Substitutions in a nanobody against a Spirosoma plasmid stabilization protein

The target was a plasmid stabilization protein from Spirosoma, possibly one domain of it: MTVNNWELLYSDNFLEELAAIQQYVSQFSSVRARKLTSGIMSFTVNKIPLNPHAYVEYTIMKTPDAIYRRALYKHDYAIVYKIQMDSLLFLDVYHTSRNKDV

The starting binder was this nanobody, numbered sequentially along its chain: QVQLQESGGGLVQAGGSLRLSCAASGRTSSLRIMGWFRQAPGKEREFVAAIFLLIGYTKYVDSVKGRFTISRDNSKNTVYLEMNSLKPEDTAVYYCGASSTYSFNADDESKYNYWGQGTQVTVSS

Predicted structure:
């Protein structure tokens, strides 16, 4: 199943970081952790592919064609992805308080 | 390099329940997604459910949502398909598949590198 003709691919780093977030949140609520994980995945599936070029450039990985993007999920989680010819490659996810932009 | 062994199939009345298991052995650290497909006589194999092994994110075909639950136990390299409210149209051979990549196309059988031999589920009316 593709979304707006995009194949959605997830790097090992993206899923490892998402798993770390899930494990951290689960210390407080397993229900909230699953809901957060599902929400982030749904955002990568149902929102970002609608217009992947509408999100800001991820300037740490600047390129002439601005193919690395950074999207915010509910103000709290940054999602980094690469726009490829037929696919979106999700590379990283982190809580915005973790200052990954340094 | 990876072997998959299904179990738990059988004969059950409509409305009943079954739990399928798929145990992975061999070089299992490379696996990223495991899933269930099914093939009824005279039909093409169809996607049923998949799970992203690291985070537990699940996908289902619409016809089984709310009735089937996929889960995993990573310590045993095993995934499960809990099937409730079974219908005669669920009758099929159920195959376990495994993939070494994370893709939302987990419903695309061509993305799976390894397959089990299948387990028969028969739902009588």
């Amino acid at each position: 199943m593709t979304v707006n003709n995009w194949e959605l691919l997830y790097s090992d780093n993206f899923l490892e970081e998402l798993a770390a977030i899930q494990q951290y949140v689960s210390q407080f609520s397993s229900v909230r952790a699953r809901k957060l994980t599902s929400g982030i995945m749904s955002f990568t599936v149902n929102k970002i592919p609608l217009n992947p070029h509408a999100y800001v450039e991820y300037t740490i990985m600047k390129t002439p064609d601005a193919i690395y993007r950074r999207a915010l999920y509910k103000h709290d989680y940054a999602i980094v992805y690469k726009i490829q010819m037929d696919s979106l490659l999700f590379l990283d996810v982190y809580h915005t308080s973790r200052n990954k932009d340094v | 390099q990876v072997q998959l062994q299904e179990s738990g199939g059988g004969l059950v009345q409509a409305g009943g329940s079954l739990r399928l298991s798929c145990a992975a052995s061999g070089r299992t650290s490379s696996l990223r997604i495991m899933g269930w497909f099914r093939q009824a006589p005279g039909k093409e194999r169809e996607f049923v459910a998949a799970i992203f092994l690291l985070i537990g994110y699940t996908k289902y075909v619409d016809s089984v949502k709310g009735r089937f639950t996929i889960s995993r136990d990573n310590s045993k390299n095993t995934v499960y398909l809990e099937m409730n409210s079974l219908k005669p149209e669920d009758t099929a051979v159920y195959y376990c598949g495994a993939s070494s990549t994370y893709s939302f196309n987990a419903d695309d059988e061509s993305k799976y590198n390894y397959w089990g031999q299948g387990t028969q589920v028969t739902v009588s009316s």

All structures and binding effects described here came from computation rather than experiment.

The first candidate was R32N+S103E+F104Y. The binder's Arg32, in CDR1, had formed a salt bridge with target Asp12. In CDR3, Ser103 had grazed target Glu7, Leu8 and Leu9, while Phe104 had touched target Leu8 and Val45 and made a backbone hydrogen bond to Leu8. Introduced together, the substitutions gave a severely compromised predicted affinity. No reliable pose emerged. Losing the salt bridge and placing an acid near Glu7 were plausible causes, but could not be separated. The starting design remained the reference.

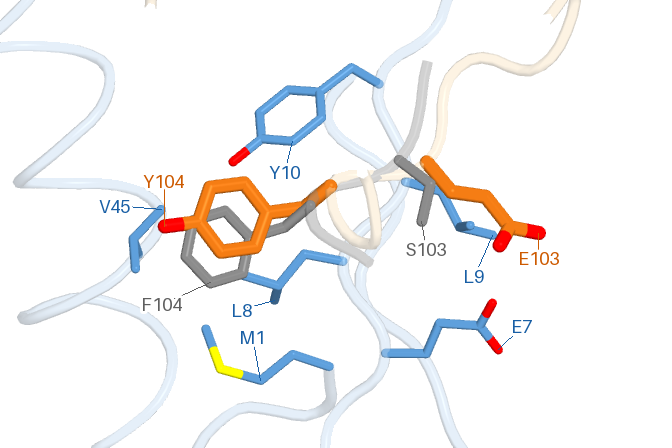
F104Y and S103E near target Glu7, Leu8, Leu9 and Val45, with old side chains gray, new ones orange and target residues blue. Here and below, any dashes link polar atoms that lie close in one sampled model; the text follows the consensus of the predictions, so the two can differ.

Y57Q replaced a CDR2 tyrosine that had rested against target Ser38 and Met41. This variant was predicted to bind far less tightly than the reference. Its placement was uncertain; glutamine probably could not cover the methionine as a broad aromatic ring had.

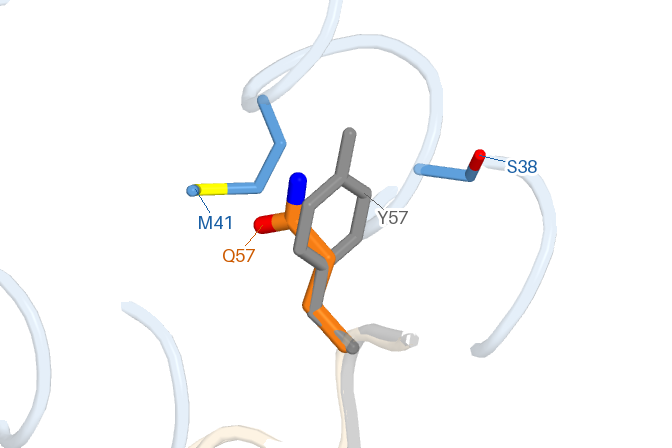
Y57Q laid onto the earlier pose, beside target Ser38 and Met41.

D107I changed a CDR3 aspartate with no lasting hold on the target. With it, the prediction was looser binding. Isoleucine made no consistent contact either, so the interface offered no explanation.

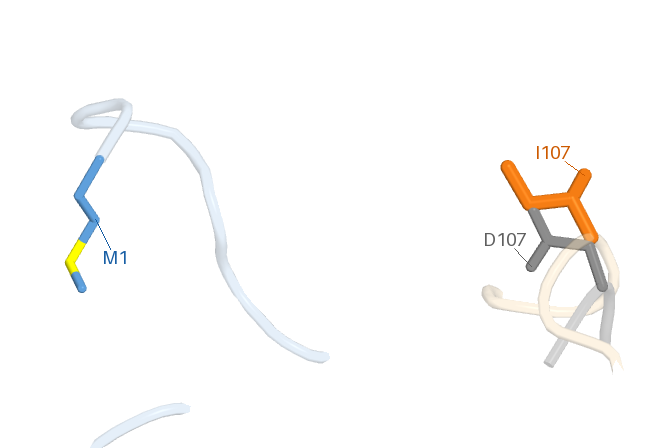
D107I, shown with target Met1.

Next came R32S+Y102D+N105S. Arg32 had paired with target Asp12. In CDR3, Tyr102 had lain against target Tyr10 and Leu15, bonding backbone to backbone with Tyr10, and Asn105 had brushed target Glu7 and Leu8. These substitutions greatly reduced the predicted affinity. Ser32 lost touch with the target, Asp102 only grazed target Leu9, and Ser105 hydrogen-bonded to the backbone of target Met1. That bond apparently could not offset the combined losses.

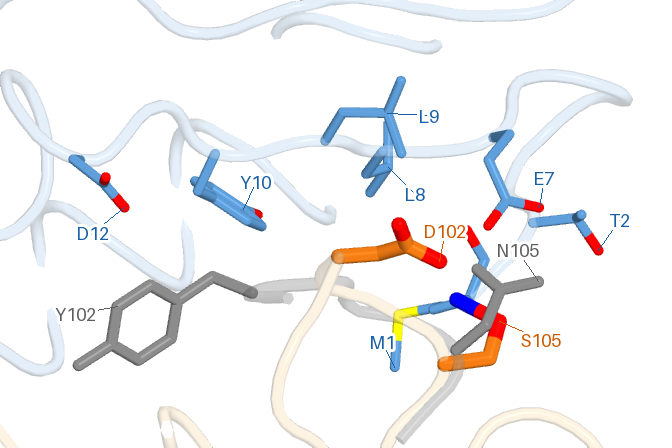
Y102D and N105S near target Met1, Glu7, Leu8, Leu9 and Tyr10.

Y57R returned to the binder tyrosine over target Ser38 and Met41. The modelled complex was far weaker than the reference. Arginine, like glutamine, yielded no dependable pose, suggesting that a flexible polar chain was a poor substitute for the ring.

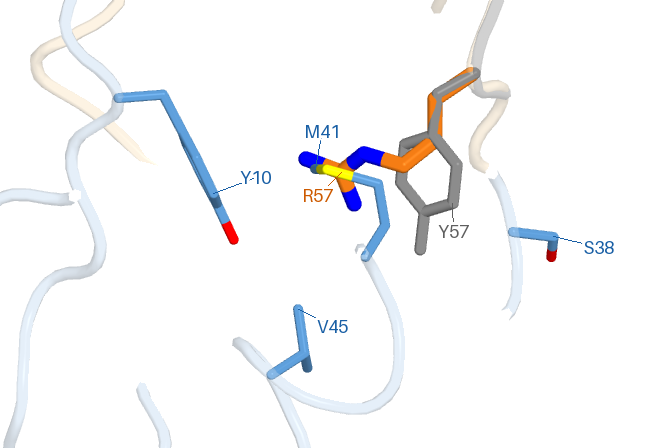
Y57R laid onto the earlier pose, with target Tyr10, Ser38, Met41 and Val45.

N105Q lengthened the binder asparagine that had only just reached target Glu7 and Leu8. Here the prediction was tighter binding. Gln105 hydrogen-bonded to the backbones of target Met1 and Leu8 and leaned on Met1 and Glu7, while the binder's Phe104 gained contact with target Val3. One extra methylene probably brought the amide within reach of its partners. This candidate became the reference.

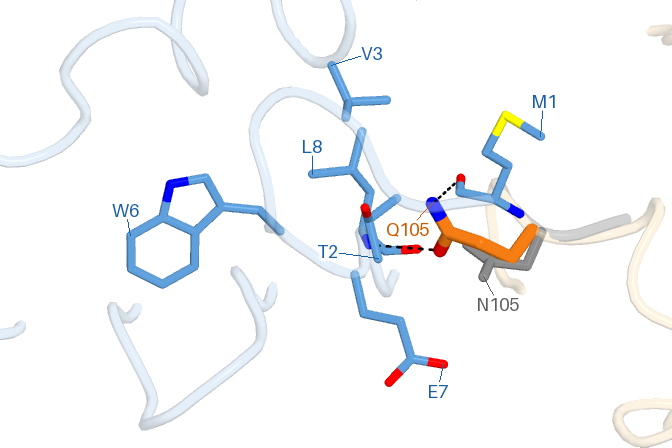
N105Q among target Met1, Trp6, Glu7 and Leu8.

L54F altered a CDR2 leucine seated against Leu15, Glu16 and Ala19 on a target helix. The substitution sharply lowered the predicted affinity. No convincing pose was found, perhaps because the larger, rigid ring did not fit where leucine had.

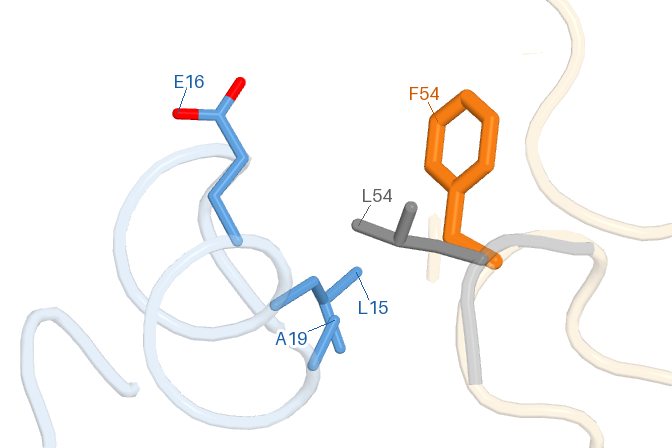
L54F beside target Leu15, Glu16 and Ala19.

R32Q changed only the arginine paired with target Asp12. This variant was expected to bind far less tightly than the reference. Gln32 scarcely reached Asp12, and contacts from the binder's Ile55 to target Leu15 and Phe104 to target Val3 disappeared. A neutral amide cannot form a salt bridge, so the charge pair likely helped anchor the interface.

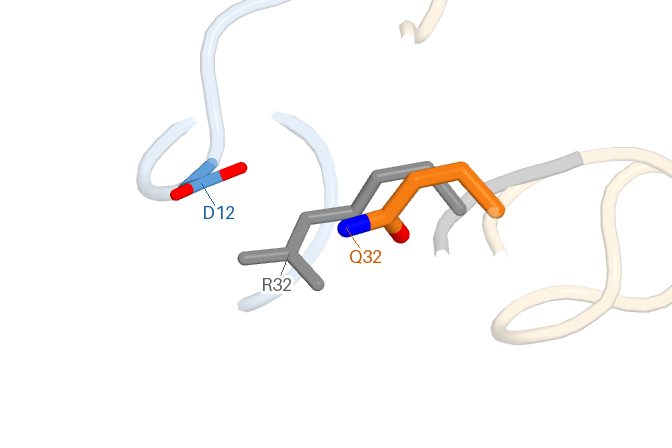
R32Q opposite target Asp12.

Q105M replaced the binder glutamine that had bonded to the backbones of target Met1 and Leu8. Looser binding was predicted. Met105 still touched target Met1 and Glu7 but made neither hydrogen bond, and the binder's Phe52 lost contact with target Tyr10. The amide, and not merely the length, seemed to matter.

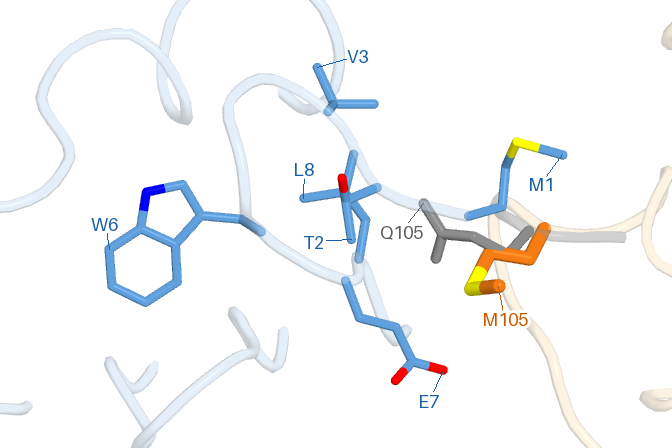
Q105M among target Met1, Trp6, Glu7 and Leu8.

S103G removed a binder side chain that had lightly touched target Leu8 and Leu9. The predicted affinity was essentially conserved. Gly103 skimmed those residues and target Tyr10, and the binder's Gln105 gained a bond to the backbone of target Trp6. The serine side chain apparently contributed little, and the reference was kept.

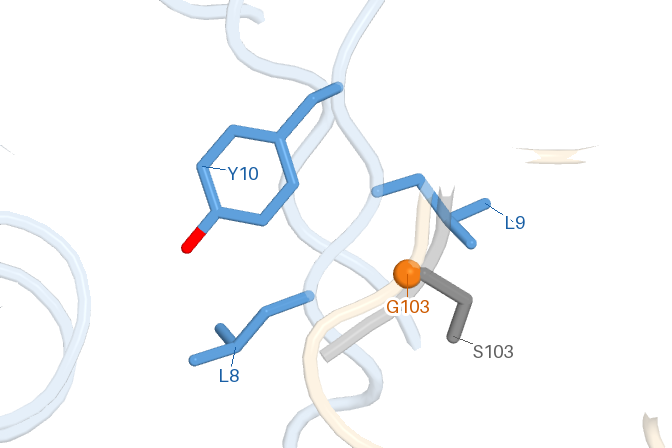
S103G alongside target Leu8, Leu9 and Tyr10.

Y102K replaced the binder tyrosine that had covered target Tyr10 and Leu15 and bonded to the Tyr10 backbone. The resulting complex was predicted to be far weaker than the reference. Lys102 instead lay against target Asp12 and bonded to its backbone. The binder's Arg32 gained a salt bridge to target Glu16, but Phe104 lost its backbone bond to target Leu8 and its Val3 contact. The loop seemed to have slipped along the target strand, a cost the new charge pair did not repay.

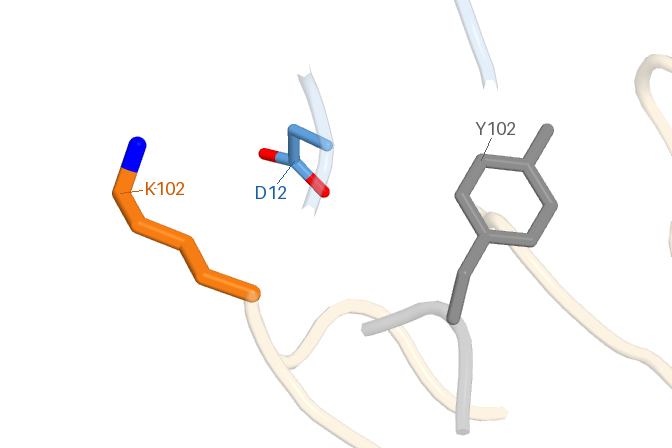
Y102K by target Asp12, with the old binder laid onto the new pose.

I55W+Y57W+F104Y enlarged three binder residues. Ile55, in CDR2, had touched target Leu15, Leu18, Ala19, Thr37 and Met41, with a backbone hydrogen bond to Gln22. Tyr57 had touched target Met41, and Phe104 target Val3, Leu8 and Val45. The prediction was much looser binding. Trp55 bonded to the target's Leu15 backbone but lost Met41 and the Gln22 bond, Trp57 spread over target Leu15, Leu18 and Met41, and Tyr104 no longer reached Val3. Crowding may have displaced CDR2, though no single substitution could be blamed.

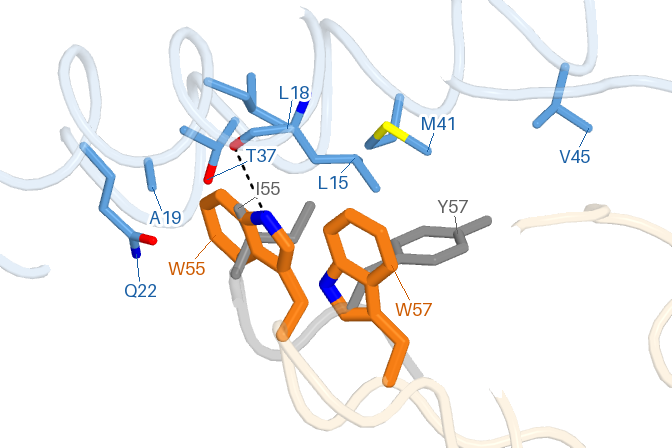
I55W and Y57W against target Leu15, Leu18, Ala19, Gln22, Thr37 and Met41.

Y102M put a flexible, nonpolar chain in place of the binder ring over target Tyr10 and Leu15. It gave a heavily compromised predicted affinity. Met102 kept both contacts and the backbone bond, so its own partners did not explain the drop. However, the binder's Phe52 lost target Tyr10, and Leu54 lost target Glu16 and Ala19. The ring may have helped hold CDR2 in position.

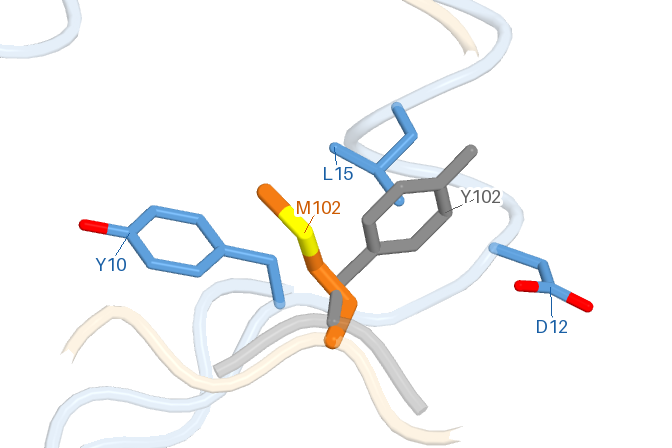
Y102M near target Tyr10, Asp12 and Leu15.

R32H+I55E+Q105T changed the binder's partner for target Asp12, its isoleucine amid target Leu15, Leu18 and Met41, and its glutamine bonded to the target backbone. This variant was predicted to bind far less tightly than the reference, and it could not be placed with confidence. A weakened charge pair, an acid in a greasy patch and a shorter reach could each have contributed.

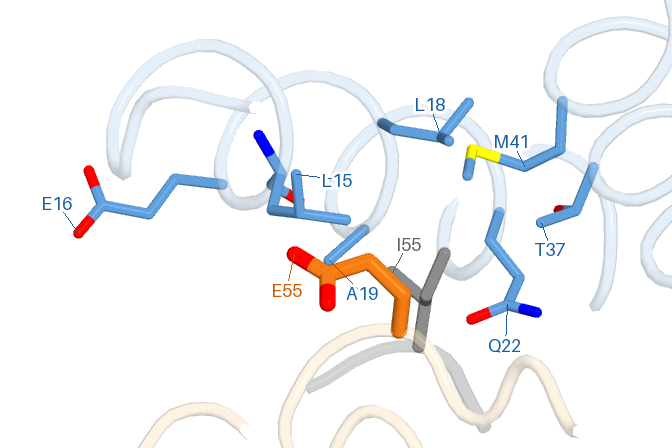
I55E laid onto the earlier pose, among target Leu15, Leu18, Ala19, Gln22, Thr37 and Met41.

F104A removed the binder ring that had touched target Val3, Leu8 and Val45. The calculation pointed to tighter binding. Ala104 kept the backbone bond to Leu8 and nestled against target Leu8 and Tyr10, although the binder's Gln105 lost contact with target Glu7. A small side chain may have let the loop settle more comfortably along the strand. This candidate became the reference.

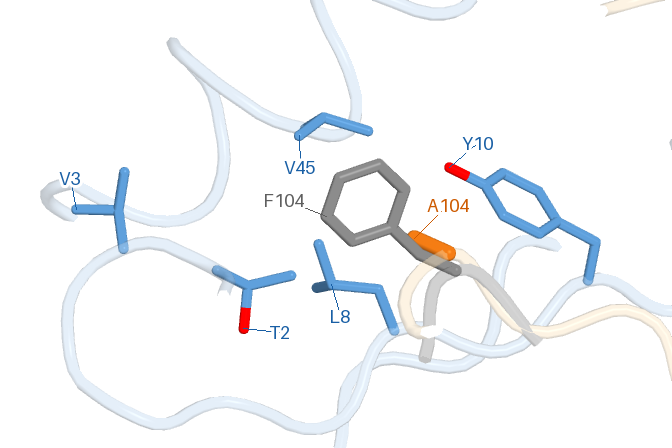
F104A with target Val3, Leu8, Tyr10 and Val45.

In Y57W+S100L+A106T, the binder's Tyr57 had touched target Met41, whereas Ser100 and Ala106, in CDR3, had made no persistent contact. Together the substitutions improved the predicted affinity. Trp57 covered target Ser38 as well as Met41, while Leu100 and Thr106 stayed out of regular contact. The broader ring was a plausible contributor, but it was never tested alone and had also appeared in the much weaker I55W+Y57W+F104Y. All three substitutions were carried into the new reference.

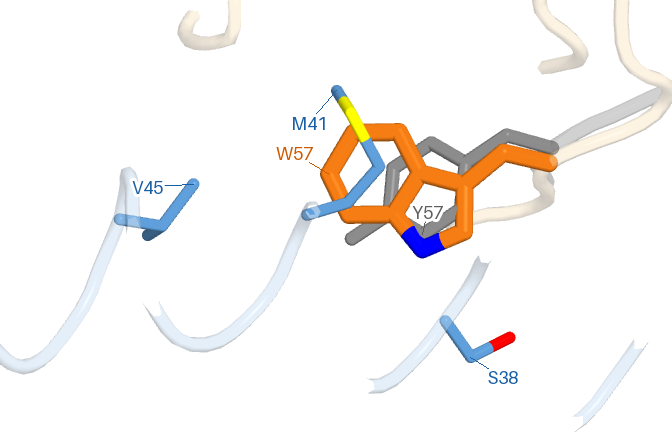
Y57W near target Ser38, Met41 and Val45.

A104F restored phenylalanine where the binder's alanine had met target Leu8 and Tyr10. The modelled complex bound less tightly than the reference. Phe104 regained target Val3 and Val45, but the binder's Trp57 lost target Ser38, and Gln105 traded its bond to target Trp6 for one to Met1. The comparison again favored alanine, suggesting that the ring's bulk cost more than its contacts returned.

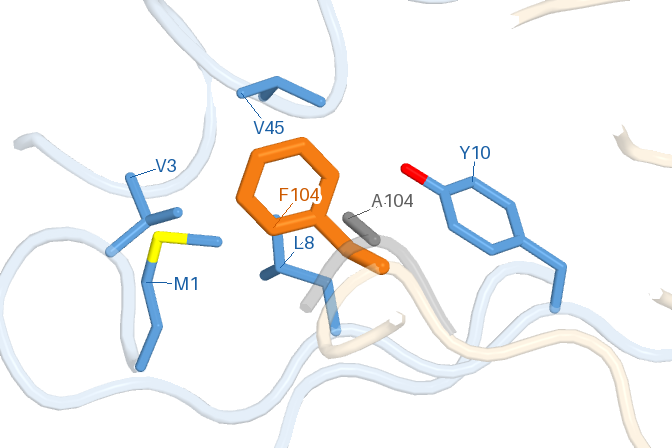
A104F with target Val3, Leu8, Tyr10 and Val45.

L54P+S103T+A104P changed the binder's Leu54, against target Leu15, Glu16 and Ala19; Ser103, grazing target Leu8 to Tyr10; and Ala104, bonded to the target's Leu8 backbone. Much looser binding was predicted, with no trustworthy pose. Proline restricts a loop and lacks a backbone amide hydrogen, so either proline might have disrupted the fit, but the three effects were not separated.

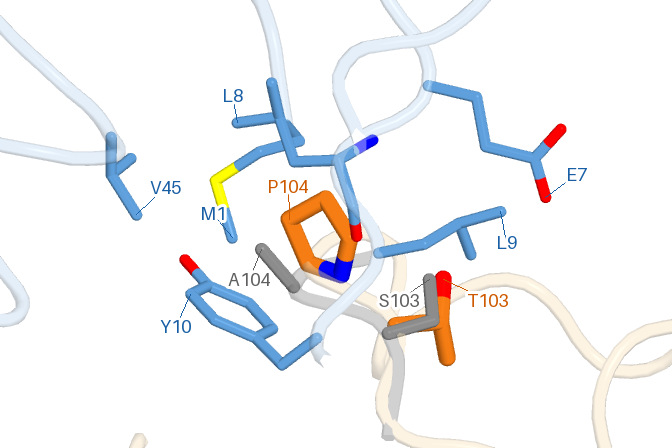
A104P and S103T laid onto the earlier pose, near target Glu7, Leu8, Leu9 and Tyr10.

The best design therefore carried Y57W+S100L+F104A+N105Q+A106T. It had a confidently modelled interface and was predicted to bind far better than the start.

Its sequence was: QVQLQESGGGLVQAGGSLRLSCAASGRTSSLRIMGWFRQAPGKEREFVAAIFLLIGWTKYVDSVKGRFTISRDNSKNTVYLEMNSLKPEDTAVYYCGASLTYSAQTDDESKYNYWGQGTQVTVSS

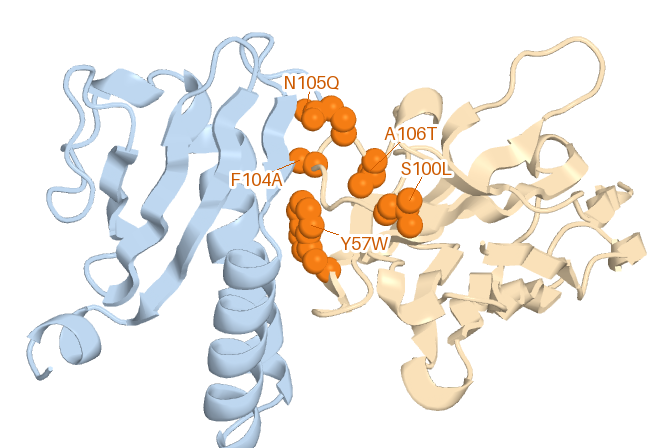
The whole final complex, with the target pale blue, the binder pale orange and side chains that differ from the start as orange spheres.

Overall, the predictions favored a binder that covered the target's helical surface with nonpolar side chains and followed its strand with hydrogen bonds. In CDR2, Phe52, Leu54 and Ile55 covered the patch around target Leu15, Leu18, Ala19 and Met41, with an aromatic residue at 57 over Ser38 and Met41. In CDR3, Tyr102 and a small Ala104 bonded to the backbones of target Tyr10 and Leu8, and the amide of Gln105 reached the backbones of target Trp6 and Leu8. The binder's Arg32 paired with target Asp12, and its Lys111, never varied, with target Glu7.

The predictions argued against neutralizing binder position 32, putting flexible polar chains at 57, removing the ring at 102 or the amide at 105, adding bulk at 54 or 104, and replacing Asp107 with isoleucine. Changes at 55 and the prolines fared poorly only as parts of combinations, so they warranted caution rather than a firm rule.